The binder covers a patch of YusO, a putative HTH-type transcriptional regulator from Bacillales, where two strands and nearby loops lie beside a pair of helices. The binder is a nanobody of 113 residues, and numbering runs sequentially along each chain, with no antibody scheme. None of these designs has been made or tested; structures and binding effects alike are predictions.

Target sequence: MDRQRSLHDLEDLFWQLSRKMEHLWKDIYAKTFPGSQSRIMYLLEQNGPRKMSELANSIHITAGAITTASNLLIENGYITRLRNEQDRRVVHLDLTDKGKTTLNELQNEGREIMKLIFHDISDADLERMHTLFKQASSNIDNR

Starting binder: DVQLVESGGGLVQPGGSLRLSCAASESSYLPGDAAWYRQGPGEQRELVAVIISPNLKLYADSVKGRFTISRDNAKNMVYLLMSNLRPEDTAVYYCNRYGGNPWGQGTQVTVSS

Predicted complex (target, then binder):
Amino acid sequence: MDRQRSLHDLEDLFWQLSRKMEHLWKDIYAKTFPGSQSRIMYLLEQNGPRKMSELANSIHITAGAITTASNLLIENGYITRLRNEQDRRVVHLDLTDKGKTTLNELQNEGREIMKLIFHDISDADLERMHTLFKQASSNIDNR
Amino acid sequence: DVQLVESGGGLVQPGGSLRLSCAASESSYLPGDAAWYRQGPGEQRELVAVIISPNLKLYADSVKGRFTISRDNAKNMVYLLMSNLRPEDTAVYYCNRYGGNPWGQGTQVTVSS
């Protein structure tokens, strides 16, 4: 097997798998957090309280769009507004306990689906894949 | 294995003030991002104030202008100064590191005429 052809095939498989995984996770989240709502929830879970403007920039949406999506999340009890002590016009958003719990439930659903997808892959092969992906990631960081 | 101890609660009349204190058994636990939460009867626990390093203080709309979060890093203490208290502020108040998992027993604040 030519090494160049093997690398090309591997690259194609990575992109195909990435797109399939993105669709899978998007479908899991979209039932509860449609559209920009899911990205807002994800960023708040990862980063803690964030300004509405920071979220809009990170998601690449307008100030009007972030306001609409956040109002729906607030109305349903998933996030809350926090006000800056020194400038009350600056609004931060943060997850509620309900928001955190709901995210955890969706993440667990995704993990259960991952078990089904990989059910016929041995523990030895999973460990080897983990090692190889880790090495490739490190090689990218060290380029 | 971290223990959180809240103190300073009590019974107070509307318009009164209280200062809550928070200590952690591990000296490195609270110097990060620290928060106060409260839980009323039958309600979900809600964040009321958070201090994010170095000096960003954020408050829920329900308590802004009346509550002040502060900390003393040398003593590993976090405080909540509550003023102009209302009956709806009645709750068990908890402190924690923002996103922290272990919870203390809290301190009861009761605002009653």
């Amino acid at each position: 097997m030519d090494r160049q052809r093997s690398l090309h095939d591997l690259e194609d498989l990575f992109w195909q798998l990435s797109r399939k995984m993105e669709h899978l996770w998007k479908d899991i989240y979209a039932k509860t957090f449609p559209g920009s709502q899911s990205r807002i929830m994800y960023l708040l879970e990862q980063n803690g309280p964030r300004k509405m403007s920071e979220l809009a920039n990170s998601i690449h949406i307008t100030a009007g769009a972030i306001t609409t999506a956040s109002n729906l999340l607030i109305e349903n009890g998933y996030i809350t507004r926090l006000r800056n002590e020194q400038d009350r016009r600056v609004v931060h958003l943060d997850l509620t306990d309900k928001g955190k719990t709901t995210l955890n439930e969706l993440q667990n659903e995704g993990r259960e689906i991952m078990k089904l997808i990989f059910h016929d892959i041995s523990d030895a092969d999973l460990e080897r894949m983990h090692t190889l992906f880790k090495q490739a990631s490190s090689n990218i960081d060290n380029r | 294995d971290v223990q959180l101890v809240e103190s300073g609660g009590g019974l107070v009349q509307p318009g009164g003030s209280l200062r809550l204190s928070c200590a952690a058994s591990e000296s490195s636990y609270l110097p990060g991002d620290a928060a106060w939460y409260r839980q009323g009867p039958g309600e979900q626990r809600e964040l009321v104030a958070v201090i994010i390093s170095p000096n960003l203080k954020l408050y829920a709309d329900s308590v802004k202008g009346r509550f002040t979060i502060s900390r003393d890093n040398a003593k590993n203490m976090v405080y909540l100064l509550m003023s102009n208290l209302r009956p709806e502020d009645t709750a068990v108040y908890y402190c924690n590191r923002y996103g922290g998992n272990p919870w203390g027993q809290g301190t009861q604040v009761t605002v009653s005429s």

Initially, the binder's CDR2 runs along the target's strands. Binder Lys57 and Tyr59 form backbone hydrogen bonds with target Glu85 and Arg83, respectively, and binder Leu58 rests against target Pro49, Leu82, Asn84 and His92. Framework Asp61 forms a salt bridge with target Arg83, while Tyr98 in CDR3 meets target Gly48, Pro49 and Asp94. Each design is built from, and compared with, the best so far, called the template.

## Design 1

What consequence do alanine in place of Pro31 and threonine in place of Ser53 have for binding?

Result: Predicted binding becomes stronger, and this design becomes the template. Neither position 31 in CDR1 nor 53 in CDR2 steadily touches the target, before or after. Binder Lys57 loses its hold on target Glu85, and binder Leu58 leaves target Pro49, so the contacts do not explain the gain.

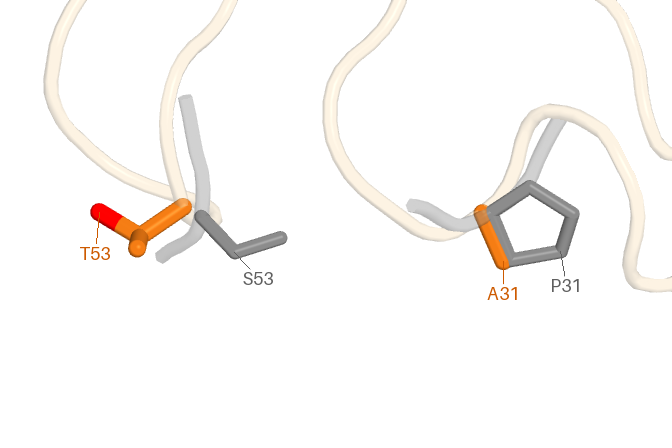
Ala31 and Thr53, with old side chains gray and new ones orange; target residues, blue in close-ups, are too distant to appear. In every panel, a dashed line is a polar contact in that particular model; some don't hold up in repeat predictions, and the text doesn't count them.

## Design 2

Can you predict how aspartate in place of Asn55 and arginine in place of Tyr98 affect target engagement?

Result: Engagement is probably weaker, so the template stays. Position 55 in CDR2 makes no steady contact either way. Arg98 keeps the tyrosine's packing, turns its hydrogen bond with target Asp94 into a salt bridge, and bonds to the backbone of target Leu44. The contacts lost in design 1 also return. These favorable-looking changes leave the decline unexplained.

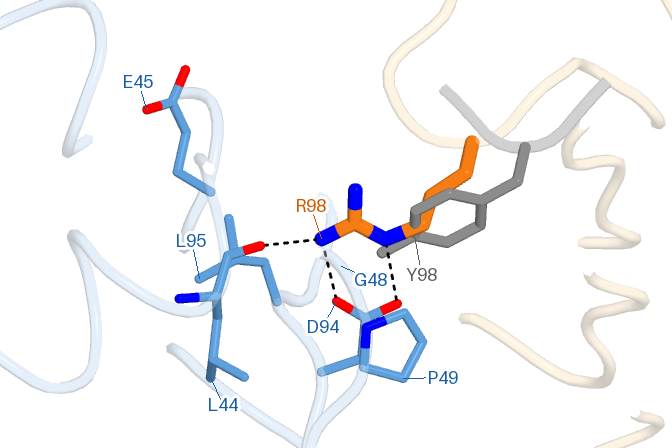
Arginine in place of Tyr98, near target Leu44, Pro49 and Asp94.

## Design 3

Would a design with tryptophan in place of Tyr59 and aspartate in place of Tyr98 bind better or worse than the template?

Result: Far worse, by prediction, and it is set aside with no reliable placement on the target. Aspartate would bring a negative charge toward target Asp94, where tyrosine offers a hydrogen bond. Tryptophan may also fit poorly against target Glu85.

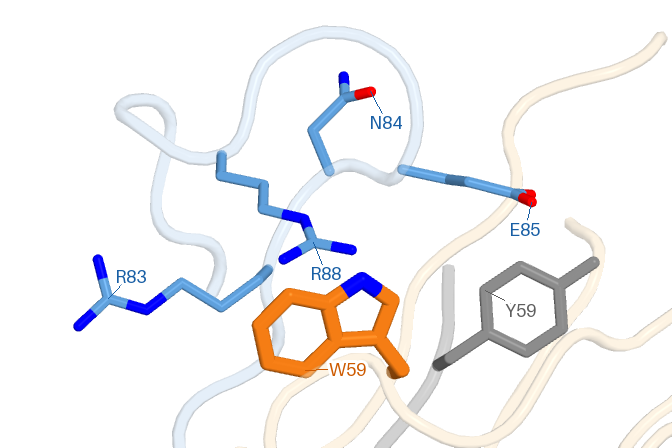
Tryptophan in place of Tyr59, near target Arg83, Glu85 and Arg88.

## Design 4

Could you say whether isoleucine in place of Leu56 and leucine in place of Lys57 make binding tighter or looser?

Result: Much looser binding is expected, and neither is kept. The original CDR2 residues only graze the target, Leu56 at Asn84 and His92, and Lys57 at Arg83 and Asn84. Such light contacts do not explain why the bound arrangement becomes uncertain; altered loop shape is one possibility.

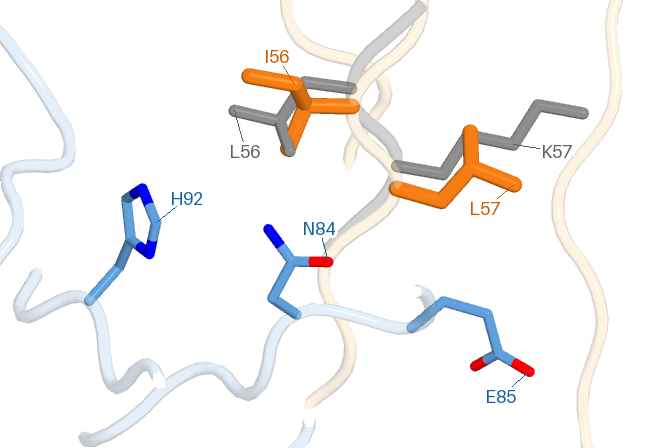
Binder Ile56 and Leu57, near target Asn84, Glu85 and His92.

## Design 5

What happens to binding with phenylalanine in place of both Tyr59 and Tyr98?

Result: Computed binding becomes much weaker, and both tyrosines stay. No dependable complex emerges, although each ring loses only a hydroxyl. Tyr59 bonds to target Arg83 through its backbone, which phenylalanine shares, so losing the bond from Tyr98 to target Asp94 is a plausible cause, though neither change is tried alone.

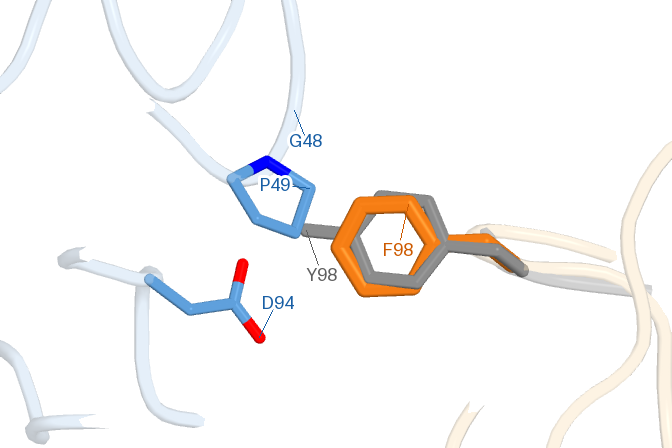
Phenylalanine in place of Tyr98, overlaid on the template's pose beside target Gly48, Pro49 and Asp94.

## Design 6

What do you predict for engagement with isoleucine in place of Leu58 and glutamate in place of Tyr98?

Result: Probably much weaker engagement, leaving the template unchanged. The binder cannot be placed with confidence. Isoleucine branches closer to the backbone than leucine and may fit target Leu82, Asn84 and His92 less well, while glutamate could repel target Asp94.

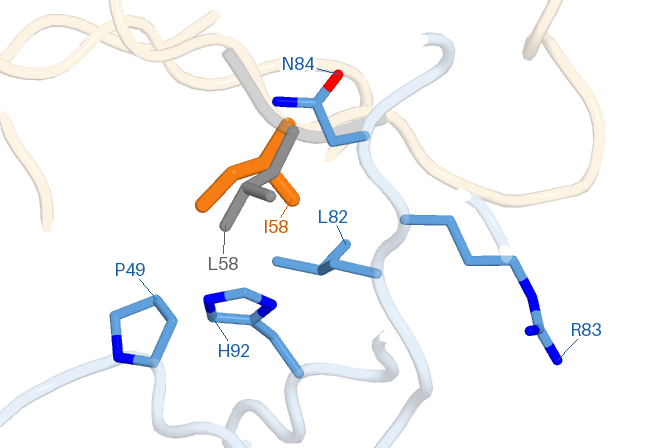
Isoleucine in place of Leu58, overlaid on the template's pose beside target Leu82, Asn84 and His92.

## Design 7

Would glutamate in place of Leu58 and phenylalanine in place of Tyr59 make a better or worse binder?

Result: A far worse one in the prediction, so both are dropped. With no trustworthy complex to inspect, one inference is that a charged group is costly where leucine covers the nonpolar target Leu82. The missing hydroxyl at binder position 59 may contribute too.

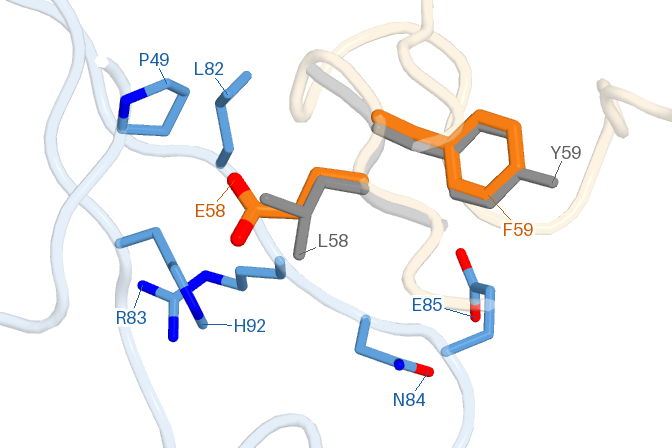
Binder Glu58 and Phe59, overlaid on the template's pose beside target Leu82, Glu85 and His92.

## Design 8

Does the binder hold more tightly or more loosely with tyrosine in place of Ile52 and histidine in place of Leu56?

Result: Much more loosely, as modelled, and the template stands. No clear docking position is found. Ile52 in CDR2 rests on target Pro49, where an aromatic ring may be too large. Histidine also puts a polar ring where leucine brushes target Asn84 and His92.

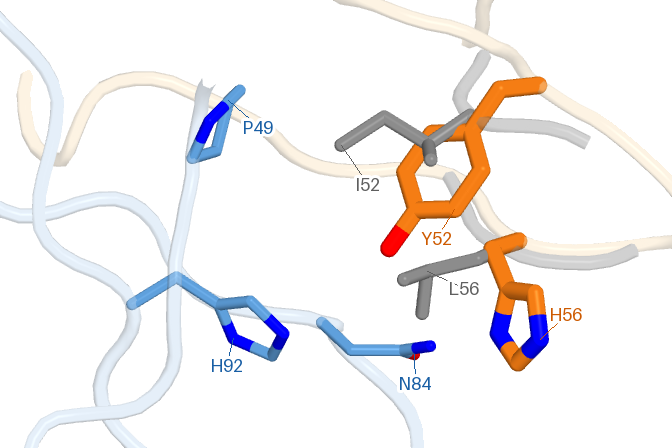
Binder Tyr52 and His56, overlaid on the template's pose beside target Pro49, Asn84 and His92.

## Design 9

What consequence do phenylalanine in place of Ile52 and isoleucine in place of Tyr98 have?

Result: Predicted binding becomes much weaker, and the pair is discarded. The new geometry is uncertain, but both original residues touch target Pro49. Phenylalanine may crowd it, and the isoleucine side chain cannot hydrogen-bond to target Asp94.

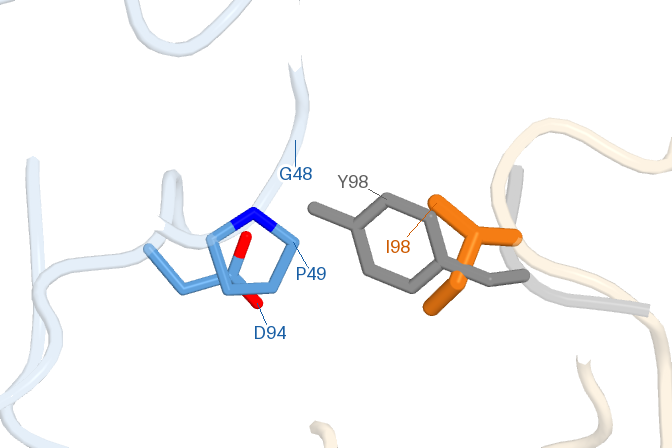
Isoleucine in place of Tyr98, overlaid on the template's pose beside target Gly48, Pro49 and Asp94.

## Design 10

How do you expect methionine in place of Val50 and serine in place of Tyr98 to affect engagement?

Result: It is probably much weaker, and neither carries forward. The binder finds no convincing position. Val50 in CDR2 only skims target Leu82, and the longer methionine may not fit there. Serine keeps a hydroxyl but probably lacks the reach to cover target Pro49 and bond to Asp94.

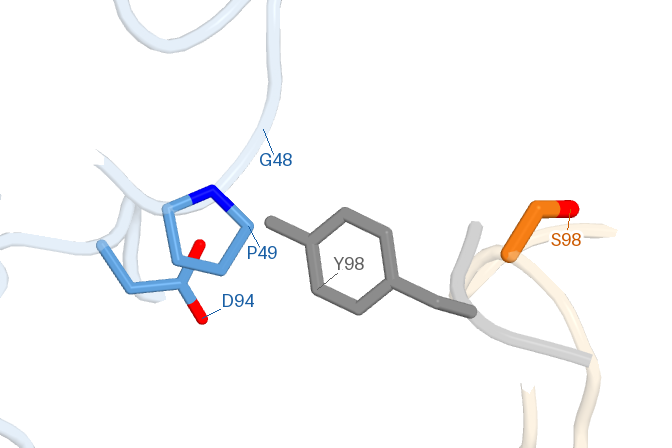
Serine in place of Tyr98, overlaid on the template's pose beside target Gly48, Pro49 and Asp94.

## Design 11

Would binding be better or worse with serine in place of Leu58 and tryptophan in place of Tyr59?

Result: Far worse by computation, so the template remains. No reliable arrangement appears. Small, polar serine would give up much of leucine's packing on the target's strands, while tryptophan adds bulk near target Glu85.

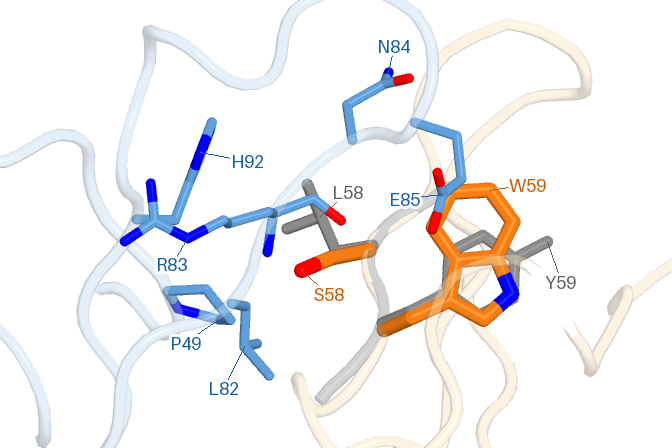
Binder Ser58 and Trp59, overlaid on the template's pose beside target Leu82, Glu85 and His92.

## Design 12

Could you tell whether phenylalanine in place of Leu58 and valine in place of Tyr98 tighten or loosen binding?

Result: They are predicted to loosen it greatly and are not retained. The complex is too uncertain to read. A rigid ring may not suit leucine's niche by target Leu82 and His92, and valine offers target Asp94 no polar partner.

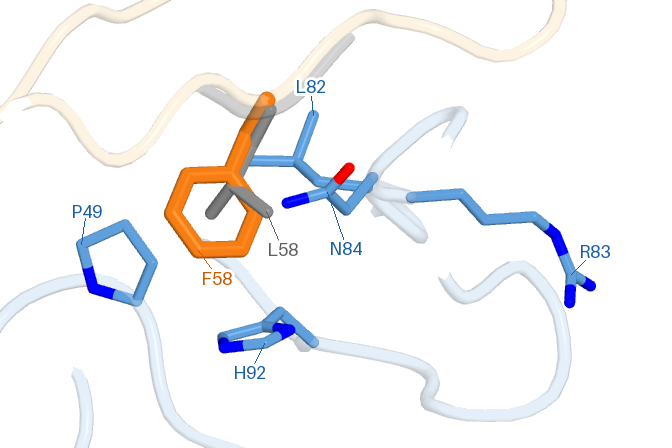
Phenylalanine in place of Leu58, overlaid on the template's pose beside target Leu82, Asn84 and His92.

## Design 13

What follows for binding from phenylalanine in place of Leu58 and methionine in place of Tyr98?

Result: Modelled binding becomes much weaker, and the template is kept. Placement is again unresolved. Methionine is longer and more flexible than valine, yet it is also a poor partner for target Asp94, and Phe58 may be a liability in both designs.

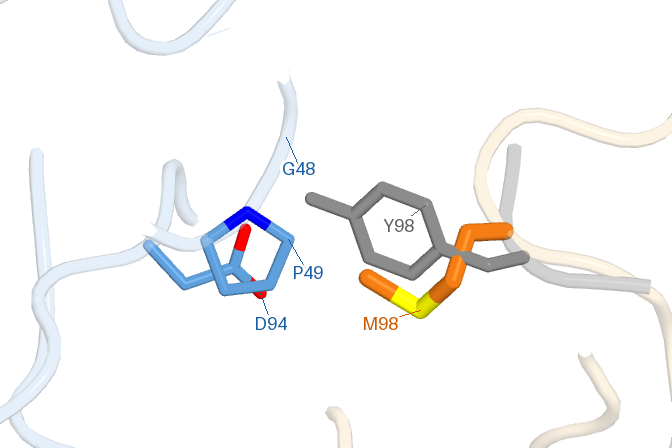
Methionine in place of Tyr98, overlaid on the template's pose beside target Gly48, Pro49 and Asp94.

## Design 14

Can you predict engagement with phenylalanine in place of Leu58 and valine in place of Tyr59?

Result: Probably much weaker, and both are left behind. Even with Tyr98 intact, no credible complex forms. Extra bulk at position 58 could disturb the neighboring backbone bond to target Arg83, and valine has less surface to lay against target Glu85.

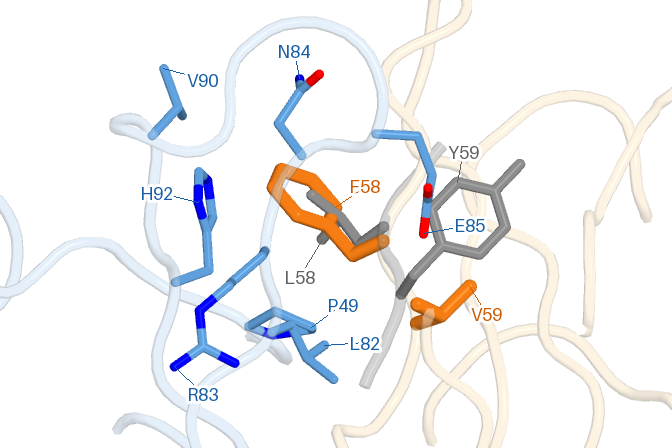
Binder Phe58 and Val59, near target Leu82, Arg83, Glu85 and His92.

## Design 15

Would a design with alanine in place of Ile52 and arginine in place of Tyr98 bind better or worse?

Result: Better, by prediction, and it becomes the template. Ala52 still touches target Pro49. Arg98 packs against target Gly48, Pro49 and Asp94, forms a salt bridge with Asp94 and bonds to the Leu44 backbone, despite the positive target Lys100 nearby. Binder Arg45, Val50 and Leu58 gain packing with target Asp97, Leu82 and Pro49, respectively.

Arg98 also appears in design 2, so its partner substitution evidently matters. Alanine may let the surfaces settle closer, or Asp55 may have hurt the earlier design.

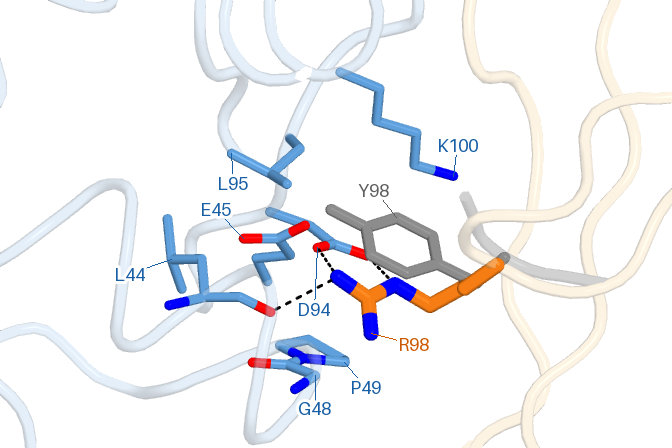
Arginine in place of Tyr98, with the old binder overlaid on the new pose, near target Leu44, Asp94 and Lys100.

## Design 16

Is binding tighter or looser with arginine in place of Ala52 and tyrosine in place of Arg98?

Result: Much looser, as computed, so Ala52 and Arg98 stay. This design has no dependable placement, yet differs from design 1 only at position 52. That points to the long, charged Arg52 as a poor match for target Pro49.

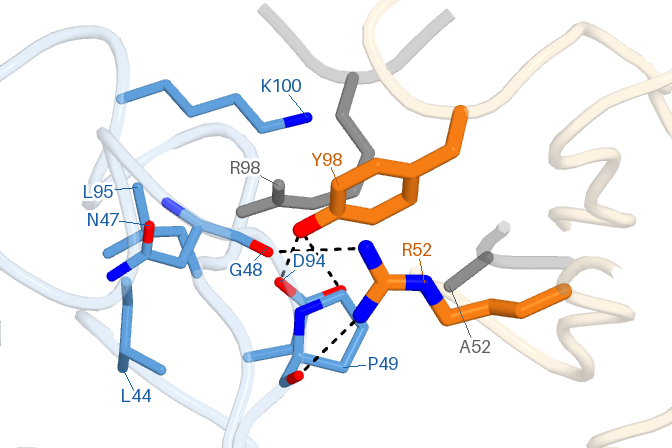
Binder Arg52 and Tyr98, near target Leu44, Pro49 and Asp94.

## Design 17

What consequence do serine in place of Gly32 and glycine in place of Asn101 have for binding?

Result: Predicted binding becomes stronger, giving a new template. Position 32 in CDR1 still has no steady contact. In CDR3, Gly101 grazes target Asp97, whereas asparagine made no lasting contact. Binder Gly100 gains a backbone hydrogen bond to that aspartate and framework Trp103 packs against it, while Arg98 loses packing with target Gly48 and Asp94. Glycine may help the loop turn toward the helix, though Ser32 could share the credit.

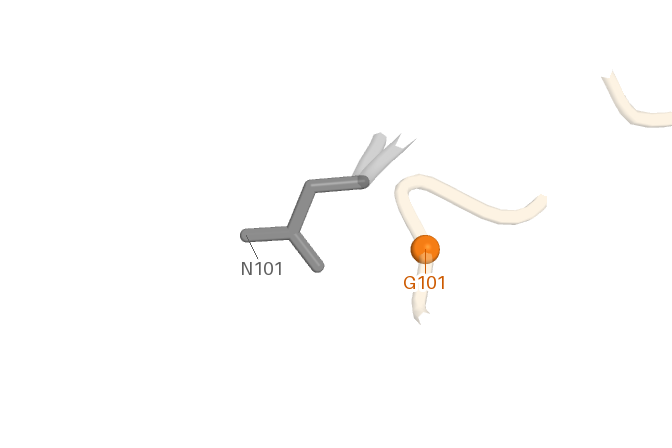
Glycine in place of Asn101, with no target residue near enough to draw.

## Design 18

What do you predict for engagement with alanine in place of Leu58 and serine in place of Gly100?

Result: Probably much weaker engagement, and neither is adopted. Leu58 spans target Pro49, Leu82, Arg83, Asn84 and His92, but alanine reaches only Leu82. Ser100 merely brushes target Asn104, and target Asp97 loses both the backbone bond and its contact with binder Trp103. New contacts from binder Tyr37, Leu47 and Leu56 apparently cannot compensate.

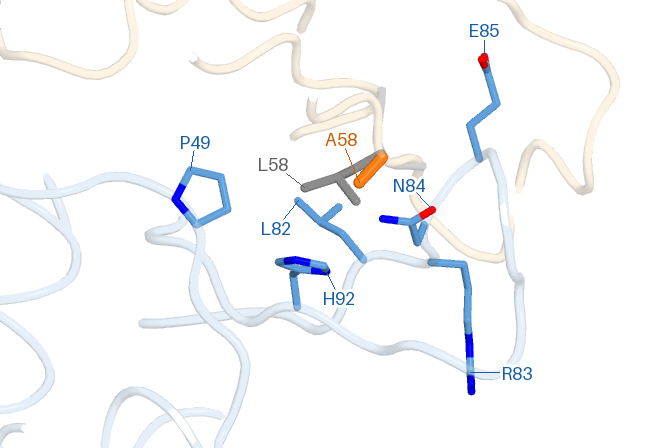
Alanine in place of Leu58, near target Pro49, Leu82 and His92.

## What the target favors

Design 17 is the best overall, predicted to bind far better than the start, with moderate confidence in its interface. It carries Ala31, Ser32, Ala52, Thr53, Arg98 and Gly101.

Final binder: DVQLVESGGGLVQPGGSLRLSCAASESSYLASDAAWYRQGPGEQRELVAVIATPNLKLYADSVKGRFTISRDNAKNMVYLLMSNLRPEDTAVYYCNRRGGGPWGQGTQVTVSS

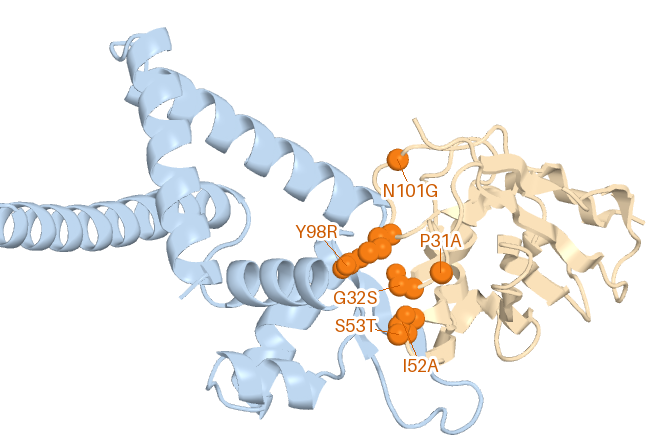
The final complex, with the target pale blue, the binder pale orange and side chains that differ from the start as orange spheres.

Along the target's strands, the predictions favor leucine at binder position 58 and tyrosine at 59, whose backbone pairs with target Arg83. Binder Asp61 adds a salt bridge to that arginine, and the nonpolar Leu47 and Val50 cover target Leu82. Near target Pro49, they favor a small residue at 52 together with arginine at 98, which in the final complex bonds to the backbones of target Leu44 and Glu45. Glycines at 100 and 101 appear to suit target Asp97, which also meets binder Tyr37 and Trp103 and forms a salt bridge with binder Arg45.

The predictions disfavor replacing Leu58 or Tyr59, placing aromatic residues or arginine at 52, and placing acidic, short or purely nonpolar side chains at 98. Changes at 50, 56 and 57 also appear only in designs predicted to be much weaker. Because substitutions come in pairs, most of these single-position preferences remain inferences.